# Fitting an antibody to a YlxR domain-containing protein

A proline closes the chain of the target, a YlxR domain-containing protein from Desulfitobacteriaceae, and marks one edge of a site built from helices and a short tail. An antibody Fv was varied against this site, each variant being made from the best design so far, the incumbent. All structures and binding outcomes here were computed, and none was measured.

Target sequence: MKTKKIPMRMCLGCQEMKPKKELLRIVKVQDDVLEFDETSKKNGRGAYLCKDQACLEKAVKQRKFQKILGLDPSEEVLGKLGKQCDLP

Starting antibody: VH: QVQLVQSGAEVKKPGASVKVSCKASGYTFTDYDIHWVRQAPGQGLEWMGYISPLIGVAKYAQNFQDRVTMTRDTSISTAYMELSRLRSDDTAVYYCARNLDKKKKVFAMDYWGQGTTVTVSS VL: DIVMSQSPSSLSASVGDRVTITCKSSQSLYNSGKGKNDLAWYQQKPGKSPKLLIYWASTRASGVPDRFSGSGSGTDFTLTISSLQPEDFATYYCQQWYSGITFGQGTKLEIK

Computed backbone of the complex, before any changes:
Amino acid sequence: MKTKKIPMRMCLGCQEMKPKKELLRIVKVQDDVLEFDETSKKNGRGAYLCKDQACLEKAVKQRKFQKILGLDPSEEVLGKLGKQCDLP
Amino acid sequence: QVQLVQSGAEVKKPGASVKVSCKASGYTFTDYDIHWVRQAPGQGLEWMGYISPLIGVAKYAQNFQDRVTMTRDTSISTAYMELSRLRSDDTAVYYCARNLDKKKKVFAMDYWGQGTTVTVSS
Amino acid sequence: DIVMSQSPSSLSASVGDRVTITCKSSQSLYNSGKGKNDLAWYQQKPGKSPKLLIYWASTRASGVPDRFSGSGSGTDFTLTISSLQPEDFATYYCQQWYSGITFGQGTKLEIK
């Protein structure tokens, strides 16, 4: 009777609900620093992205990191996130 | 008019590096990825990688991963490709090319630079 | 890596001929999420940059004459020139973007 529940999160870029395990997590840590949370275990306010460069770019273009987390990611963080996105 | 204008020909010795520039005009530079493709004399086309000018993230073909760096300067609408530890078989024409449509996931190349000849010789 | 194999490697033809060039991929290029094949065709004249002719296997790029058409699906694709013109003598390349990006080795079309 009981169905298995898969944790779902909204992608910051495409704004679609996706299984959490398919998403990259970005977390705001102390003193207004954004980090890529590779393990999904870091404490702090988080946001999620598809492993898709188009979603990352849409989030950057629309300033979704600023709107949701209060600051834009550094180029270093963007680089780490971009490396996790699939090549076509 | 979309245009990609590349830097001039280079002659290098083995072991050196080369950095080729590609200046874009006629469109919003940050809206389109830039590919780099090379062609050795009498040979076919070989994809090297691409860069997103919006976020500065590059993806490289496996064969070039350890030697290539792709960068850009959005203030002058220019992409760069740097190839290090040059060998004689790196002698080729190097092209930059604009990605047609990333949103629709069309990774064809609709506009090409004129090419930059890099000659590596002892 | 997806290997792209073109045939023939070269051919000679006369102005006005119908020409076909084939491209085979080592795996299917059909993307079910898009309903499209991730394949393009390019023309390259000696000393010039490549020019995009076809993408999605059969969609002509802007400004490409009607005599150029693409067809095929999955692993087998063709480029057809319905009536060869003097300016069509060039080398033709196929390219996939289904997984990574690779080009075929090229097909050289020469005047007979």

Numbering is sequential along each chain. Antibody residues carry VH or VL, and unprefixed residues belong to the target.

In the starting model, CDR-H2 lay against the helices, with VH Lys59 reaching the backbone of Gly82 and Cys85. Salt bridges joined VH Asp31 to Lys61, VH Arg72 to Glu75, VH Lys102 to Glu57 and VH Lys105 to Asp52. Both chains gathered around Pro88.

## VH K102G

According to the prediction, VH K102G made the antibody no better or worse at holding the target. The CDR-H3 lysine had formed a salt bridge with Glu57, whereas glycine found no lasting contact. The charge pair apparently brought little net benefit, perhaps because pairing charges means stripping water from them. The starting design remained the incumbent.

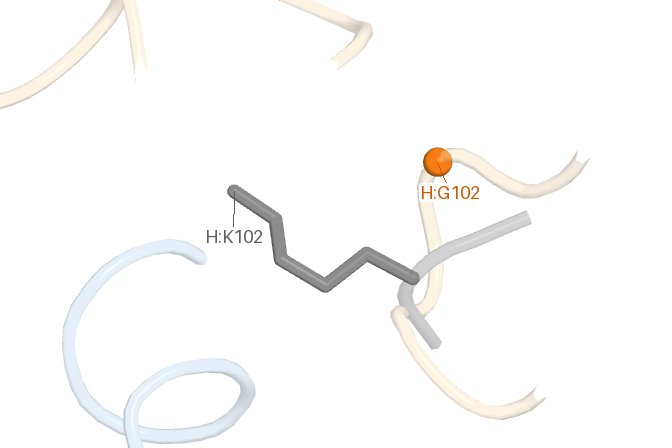
VH K102G, with the old antibody overlaid on the new pose and no target residue near enough to draw; close-ups show old side chains in gray, new ones in orange and target residues in blue. Only one of the repeated predictions is pictured each time, with dashes for its possible hydrogen bonds; some don't hold up in repeat predictions, and the text doesn't count them.

## VH L54T and F107S

With VH L54T and F107S, predicted binding went down. In CDR-H2, threonine touched Val60 and Lys61 as well as the leucine's partner, Glu57, but in CDR-H3, serine only grazed Pro88, where phenylalanine had rested. Hydrogen bonds to Gln53 and Lys61 appeared elsewhere, while VH Ile55 left Val60 and Leu78. Losing the ring against proline was a plausible cost, though neither substitution was tested alone. Both were dropped.

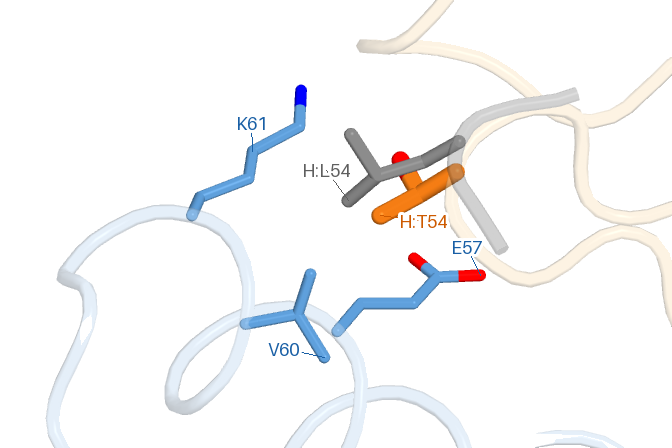
VH L54T beside Glu57, Val60 and Lys61.

## VH D33S, P53T, K102L and F107Y

The variant carrying VH D33S, P53T, K102L and F107Y was classed as affinity-enhancing in the prediction and became the incumbent. In CDR-H1, VH Asp33 had sat near the similarly negative Glu57; serine removed that charge and hydrogen-bonded to Gln53, as VH Tyr50 now did too. VH Leu102 traded the lysine's salt bridge for packing across Gln53, Ala54 and Glu57. VH Tyr107 kept a ring against Pro88, and VH Thr53, like the proline before it, had no persistent partner. Less repulsion and better packing may both have helped, but this variant could not separate them.

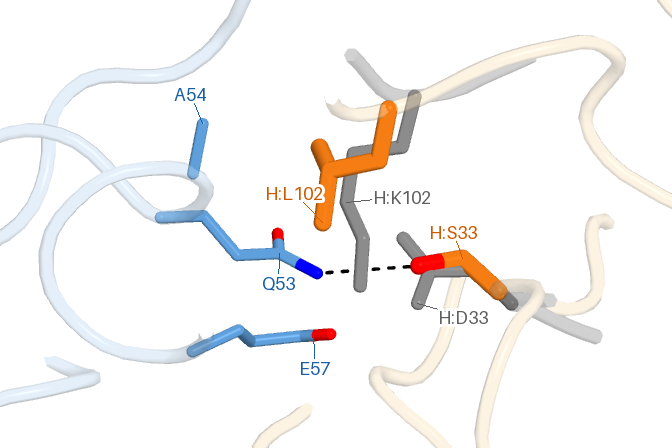
VH K102L and D33S with Gln53, Ala54 and Glu57.

## VH S52H, K59Y, L102K and K105Y

VH S52H, K59Y, L102K and K105Y deserved a look because together they severely impaired predicted binding. In the incumbent, VH Ser52 had hydrogen-bonded to Glu57, VH Lys59 had held the target's backbone, VH Leu102 had covered the helix around Ala54, and VH Lys105 had paired with Asp52. The variant could not be placed reliably on the target, so its contacts were unknown, and it was discarded.

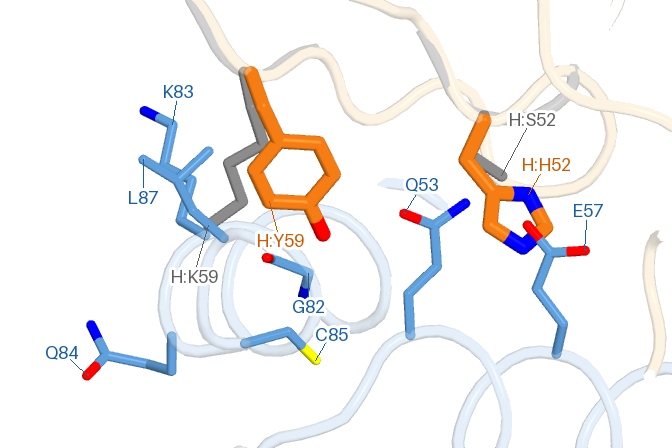
VH K59Y and S52H, overlaid on the earlier design's pose, near Gln53, Glu57, Gly82 to Cys85 and Leu87.

## VH D31Y, L54F and L102M with VL G100V

VH D31Y, L54F and L102M with VL G100V were predicted to leave the antibody far worse at holding the target. VH Tyr31 gave up the aspartate's salt bridge to Lys61, VH Phe54 lost Glu57, and VH Met102 retained only Ala54. VL Val100 gained a contact with Leu87, but the hydrogen bonds to Gln53 disappeared. The added bulk seemed a poor exchange for polar partners, and the incumbent stayed.

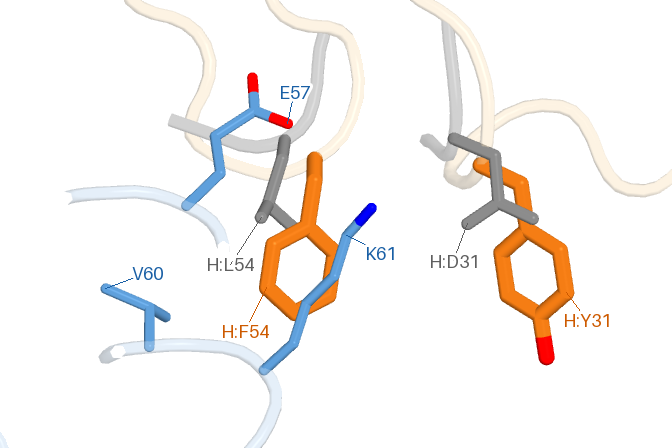
VH L54F and D31Y beside Glu57, Val60 and Lys61.

## VH L102K and Y107N

For VH L102K and Y107N, the direction of computed binding was steeply downward. Lysine made no stable contact where leucine had covered Gln53, Ala54 and Glu57, and asparagine scarcely reached the tyrosine's partner, Pro88. The antibody shifted, with VH Lys104 pairing with Glu57 and VH Ser33 releasing Gln53. The new salt bridge apparently could not repay the lost packing, and neither substitution was kept.

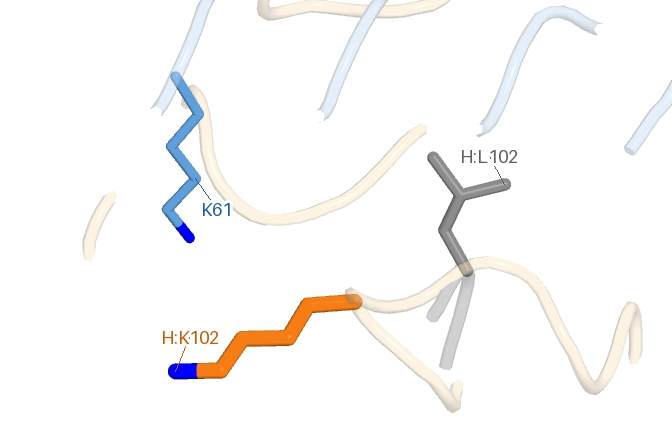
VH L102K with Lys61, the old antibody overlaid on the new pose.

## VH L54F, V57A, L102K and Y107N

The combination of VH L54F, V57A, L102K and Y107N was modelled as strongly affinity-reducing. It repeated the previous pair, enlarged the residue facing Glu57, Val60 and Lys61, and trimmed the valine that had lain on Gly79, Gly82 and Lys83. No trustworthy arrangement of the complex emerged to explain the loss, and the incumbent stood.

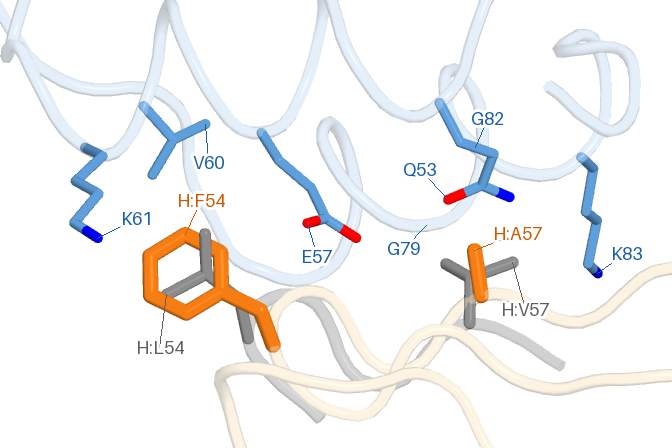
VH L54F and V57A with Glu57, Val60, Lys61, Gly79, Gly82 and Lys83.

## VH L54I

VH L54I merited attention because it weakened predicted binding. Isoleucine touched Glu57, Val60 and Lys61 just as leucine had, so the contacts did not explain the result. Branching closer to the backbone may have suited this loop less well. Leucine was retained.

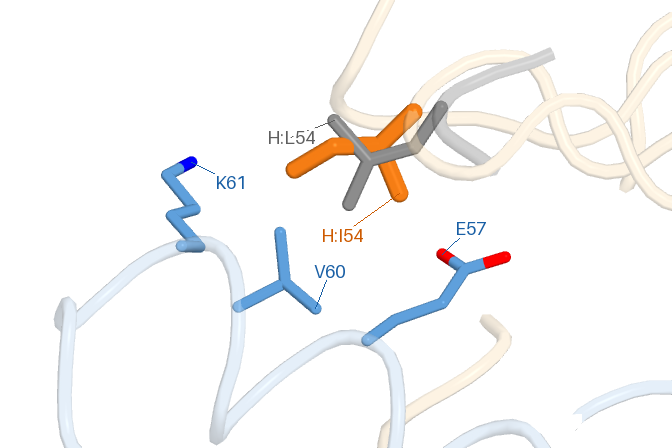
VH L54I against Glu57, Val60 and Lys61.

## VH K105Y

By the prediction, VH K105Y loosened the antibody's hold on the target. This CDR-H3 tyrosine still lay against Ala54 but lacked the lysine's salt bridge to Asp52. VH Tyr107 picked up a hydrogen bond to Asp52, while VH Leu102 slipped off Gln53. The result suggested that a direct polar link from VH position 105 to Asp52 was useful, and the substitution was set aside.

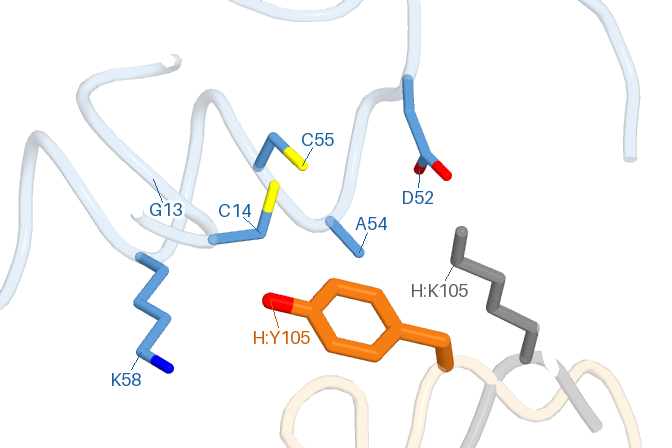
VH K105Y among target residues including Asp52, Ala54, Cys55 and Lys58.

## VH K59T

VH K59T sent modelled binding sharply downward. Threonine kept the contact with Leu87 but lost the lysine's hydrogen bonds to the backbone of Gly82, Lys83 and Cys85; packing at Gly79 and Gln53 also lapsed. Backbone carbonyls at the end of a helix lack their usual partners and welcome a positive amino group. Threonine, short and neutral, probably could not serve as such a cap, so lysine stayed.

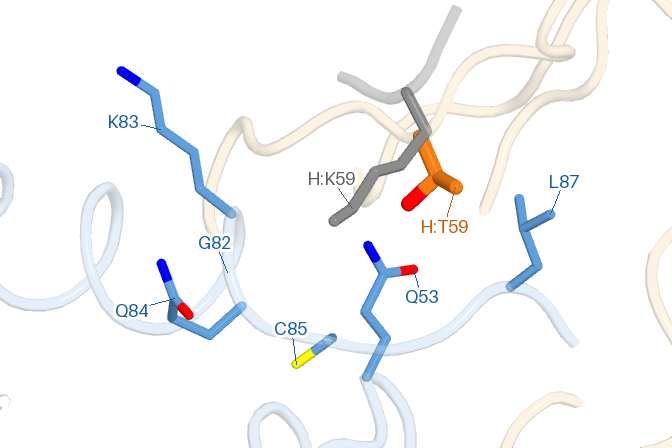
VH K59T with Gln53, Gly82 to Cys85 and Leu87.

## VH L100F and K105H

The pair VH L100F and K105H was computed to be affinity-enhancing and became the incumbent. Histidine replaced the lysine's salt bridge with a hydrogen bond to Asp52 and nestled against both Asp52 and Ala54. Unlike the tyrosine tried there, it offered a ring while keeping a polar link to the aspartate. VH position 100 had no consistent target contact before or after, but phenylalanine could have influenced the shape of CDR-H3, so the credit belonged to the pair.

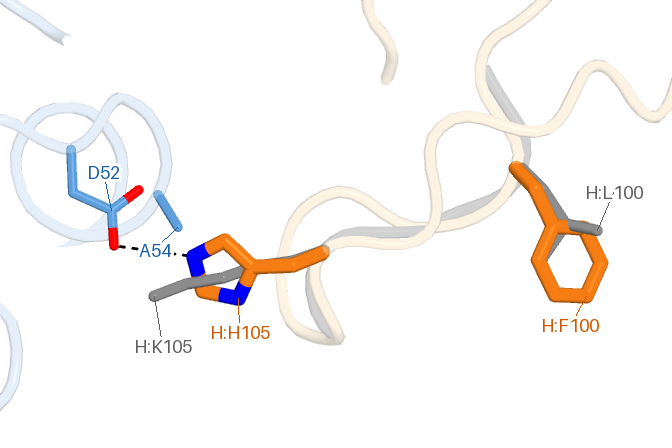
VH K105H and L100F with Asp52 and Ala54.

## VH K59L with VL I101W

VH K59L with VL I101W was worth examining because it greatly impaired expected binding. A leucine side chain could not supply the lysine's hydrogen bonds, and tryptophan added bulk where the CDR-L3 isoleucine had met Pro88. Either might have been responsible, since the variant's position on the target was too uncertain to interpret. Neither was carried forward.

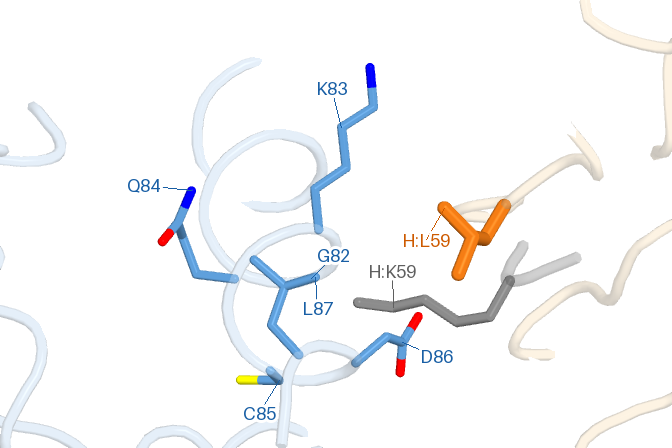
VH K59L beside the stretch from Gly82 to Leu87.

## VH S33I with VL W97R, Y98W and G100S

According to the prediction, VH S33I with VL W97R, Y98W and G100S made the antibody much worse at holding the target. VH Ile33 lost the serine's hydrogen bond to Gln53, and VL Ser100 lost the glycine's backbone hydrogen bond with Pro88. VL Arg97 made fuller contact with that proline, while VL Trp98 stayed peripheral. New hydrogen bonds from VH Tyr107 to Asp52 and Ala54 seemingly did not compensate, and the incumbent was unchanged.

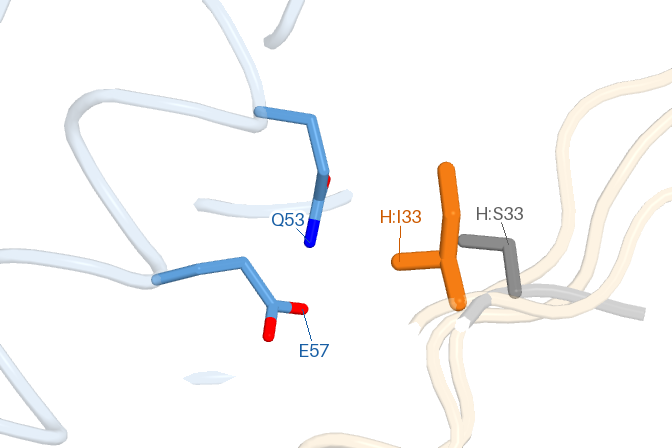
VH S33I near Gln53 and Glu57.

## VH L102K

With VH L102K alone, predicted binding fell a long way. The leucine's packing on Gln53, Ala54 and Glu57 vanished, lysine found no regular partner, and VH Ser33 again lost Gln53. This isolated the value of leucine, which was kept. Its nonpolar side chain probably suited the alanine and the carbon stems of the neighbouring residues, whereas lysine could remain in water.

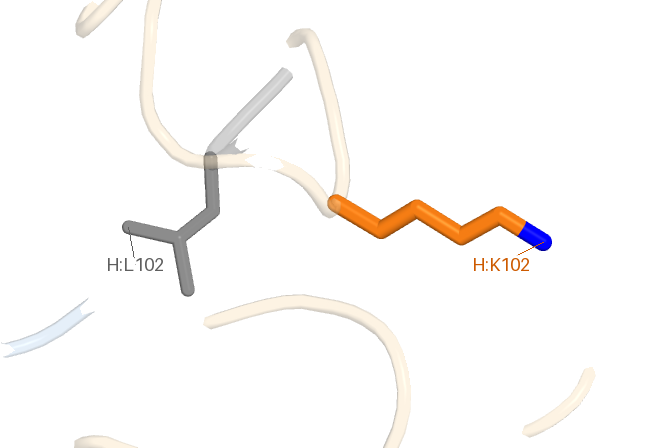
VH L102K, with the old antibody overlaid on the new pose and no target residue near enough to draw.

## VH N99L

VH N99L was classed as affinity-enhancing by the prediction and became the incumbent. Neither asparagine nor leucine at this CDR-H3 position steadily touched the target. Elsewhere, VH Ile55 exchanged Glu57 for Val60, and VH Tyr50 lost its hydrogen bond to Gln53. These shifts did not clearly explain the gain; better packing within the antibody was one possibility.

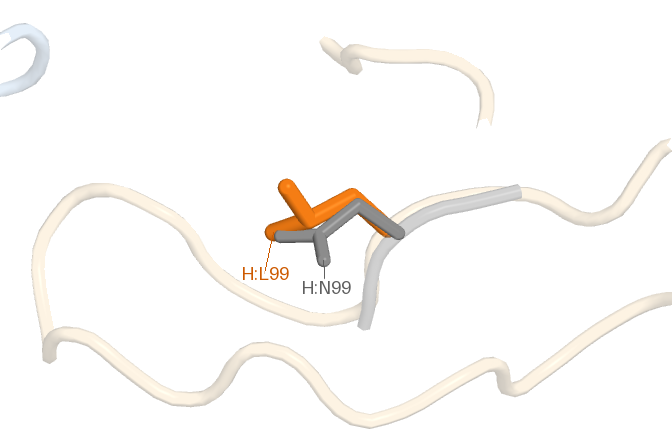
VH N99L, with no target residue within drawing distance.

## VH Y50F, S52D, L54V and L102D

VH Y50F, S52D, L54V and L102D were of interest because together they cut computed binding drastically. The original residues had touched Leu87, Pro88 and the helix bearing Glu57, but the variant gave no dependable pose for comparison. Both new aspartates replaced residues that had contacted Glu57, making charge repulsion a reasonable but unproven explanation. The variant was rejected.

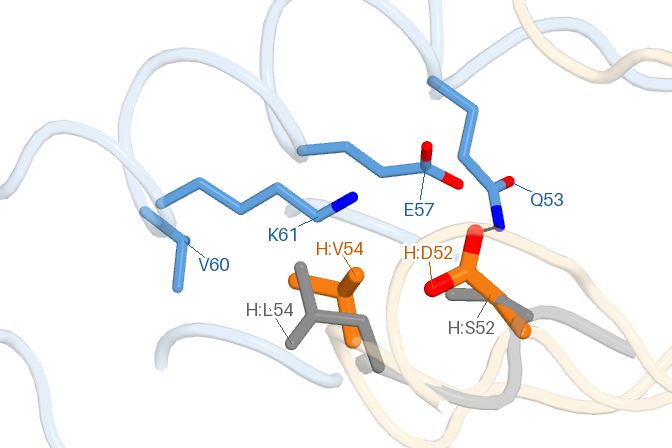
VH L54V and S52D with Gln53, Glu57, Val60 and Lys61.

## VL S99R

VL S99R was predicted to leave the antibody's hold on the target about the same. Serine and arginine alike only brushed Pro88, suggesting that this CDR-L3 side chain lay at the margin of the site. VH Ile55 lost Val60 without evident cost, and the incumbent remained.

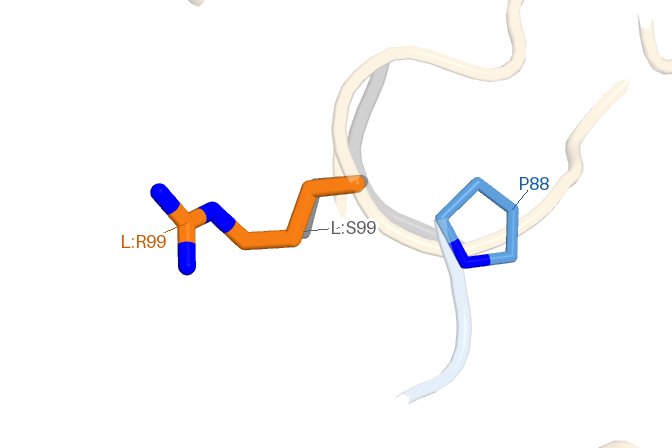
VL S99R beside Pro88.

## The resulting design

The best design overall carried VH D33S, P53T, N99L, L100F, K102L, K105H and F107Y, with VL unchanged. Its predicted binding was far better than that of the starting antibody, and its interface was modelled with confidence.

Final antibody: VH: QVQLVQSGAEVKKPGASVKVSCKASGYTFTDYSIHWVRQAPGQGLEWMGYISTLIGVAKYAQNFQDRVTMTRDTSISTAYMELSRLRSDDTAVYYCARLFDLKKHVYAMDYWGQGTTVTVSS VL: DIVMSQSPSSLSASVGDRVTITCKSSQSLYNSGKGKNDLAWYQQKPGKSPKLLIYWASTRASGVPDRFSGSGSGTDFTLTISSLQPEDFATYYCQQWYSGITFGQGTKLEIK

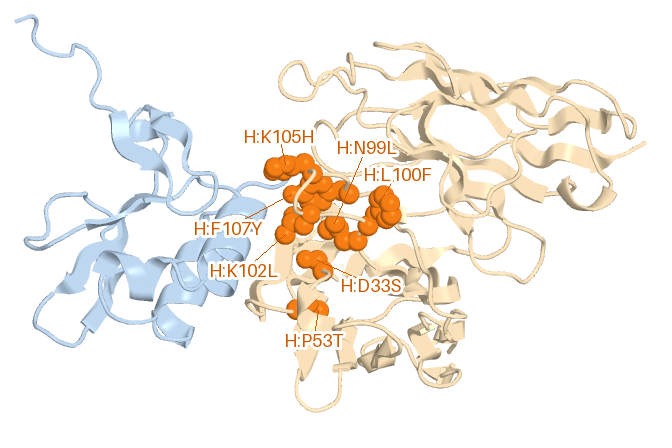
The whole final complex, with the target in pale blue, the antibody in pale orange and side chains that differ from the start as orange spheres.

## What this target wanted from a binder

The predictions most clearly favored lysine at VH 59, bonding to the backbone where a target helix ended, and leucine at VH 102, covering Gln53, Ala54 and Glu57. A single substitution at either was very costly. Leucine was also preferred to isoleucine at VH 54 and to asparagine at VH 99, the latter without steady target contact. At VH 105, the favored side chains kept a polar link to Asp52.

With evidence only from combined substitutions, the predictions also favored aspartate at VH 31 for Lys61, small hydrogen-bonding residues at VH 33 and VH 52 for Gln53 and Glu57, and an aromatic ring at VH 107 for Pro88. VH Tyr50 and VL Trp97, Gly100 and Ile101 completed the proline's surroundings, while VH Ile55 and Val57 supplied nonpolar packing on the helices.

The predictions argued against removing the VH 59 lysine or restoring lysine at VH 102, and more tentatively against acidic residues near Glu57 or small polar replacements for the ring beside Pro88. Although the site carried several charges, a salt bridge was not always the best way to meet them: beside Glu57, a well-placed nonpolar side chain gave better predicted binding.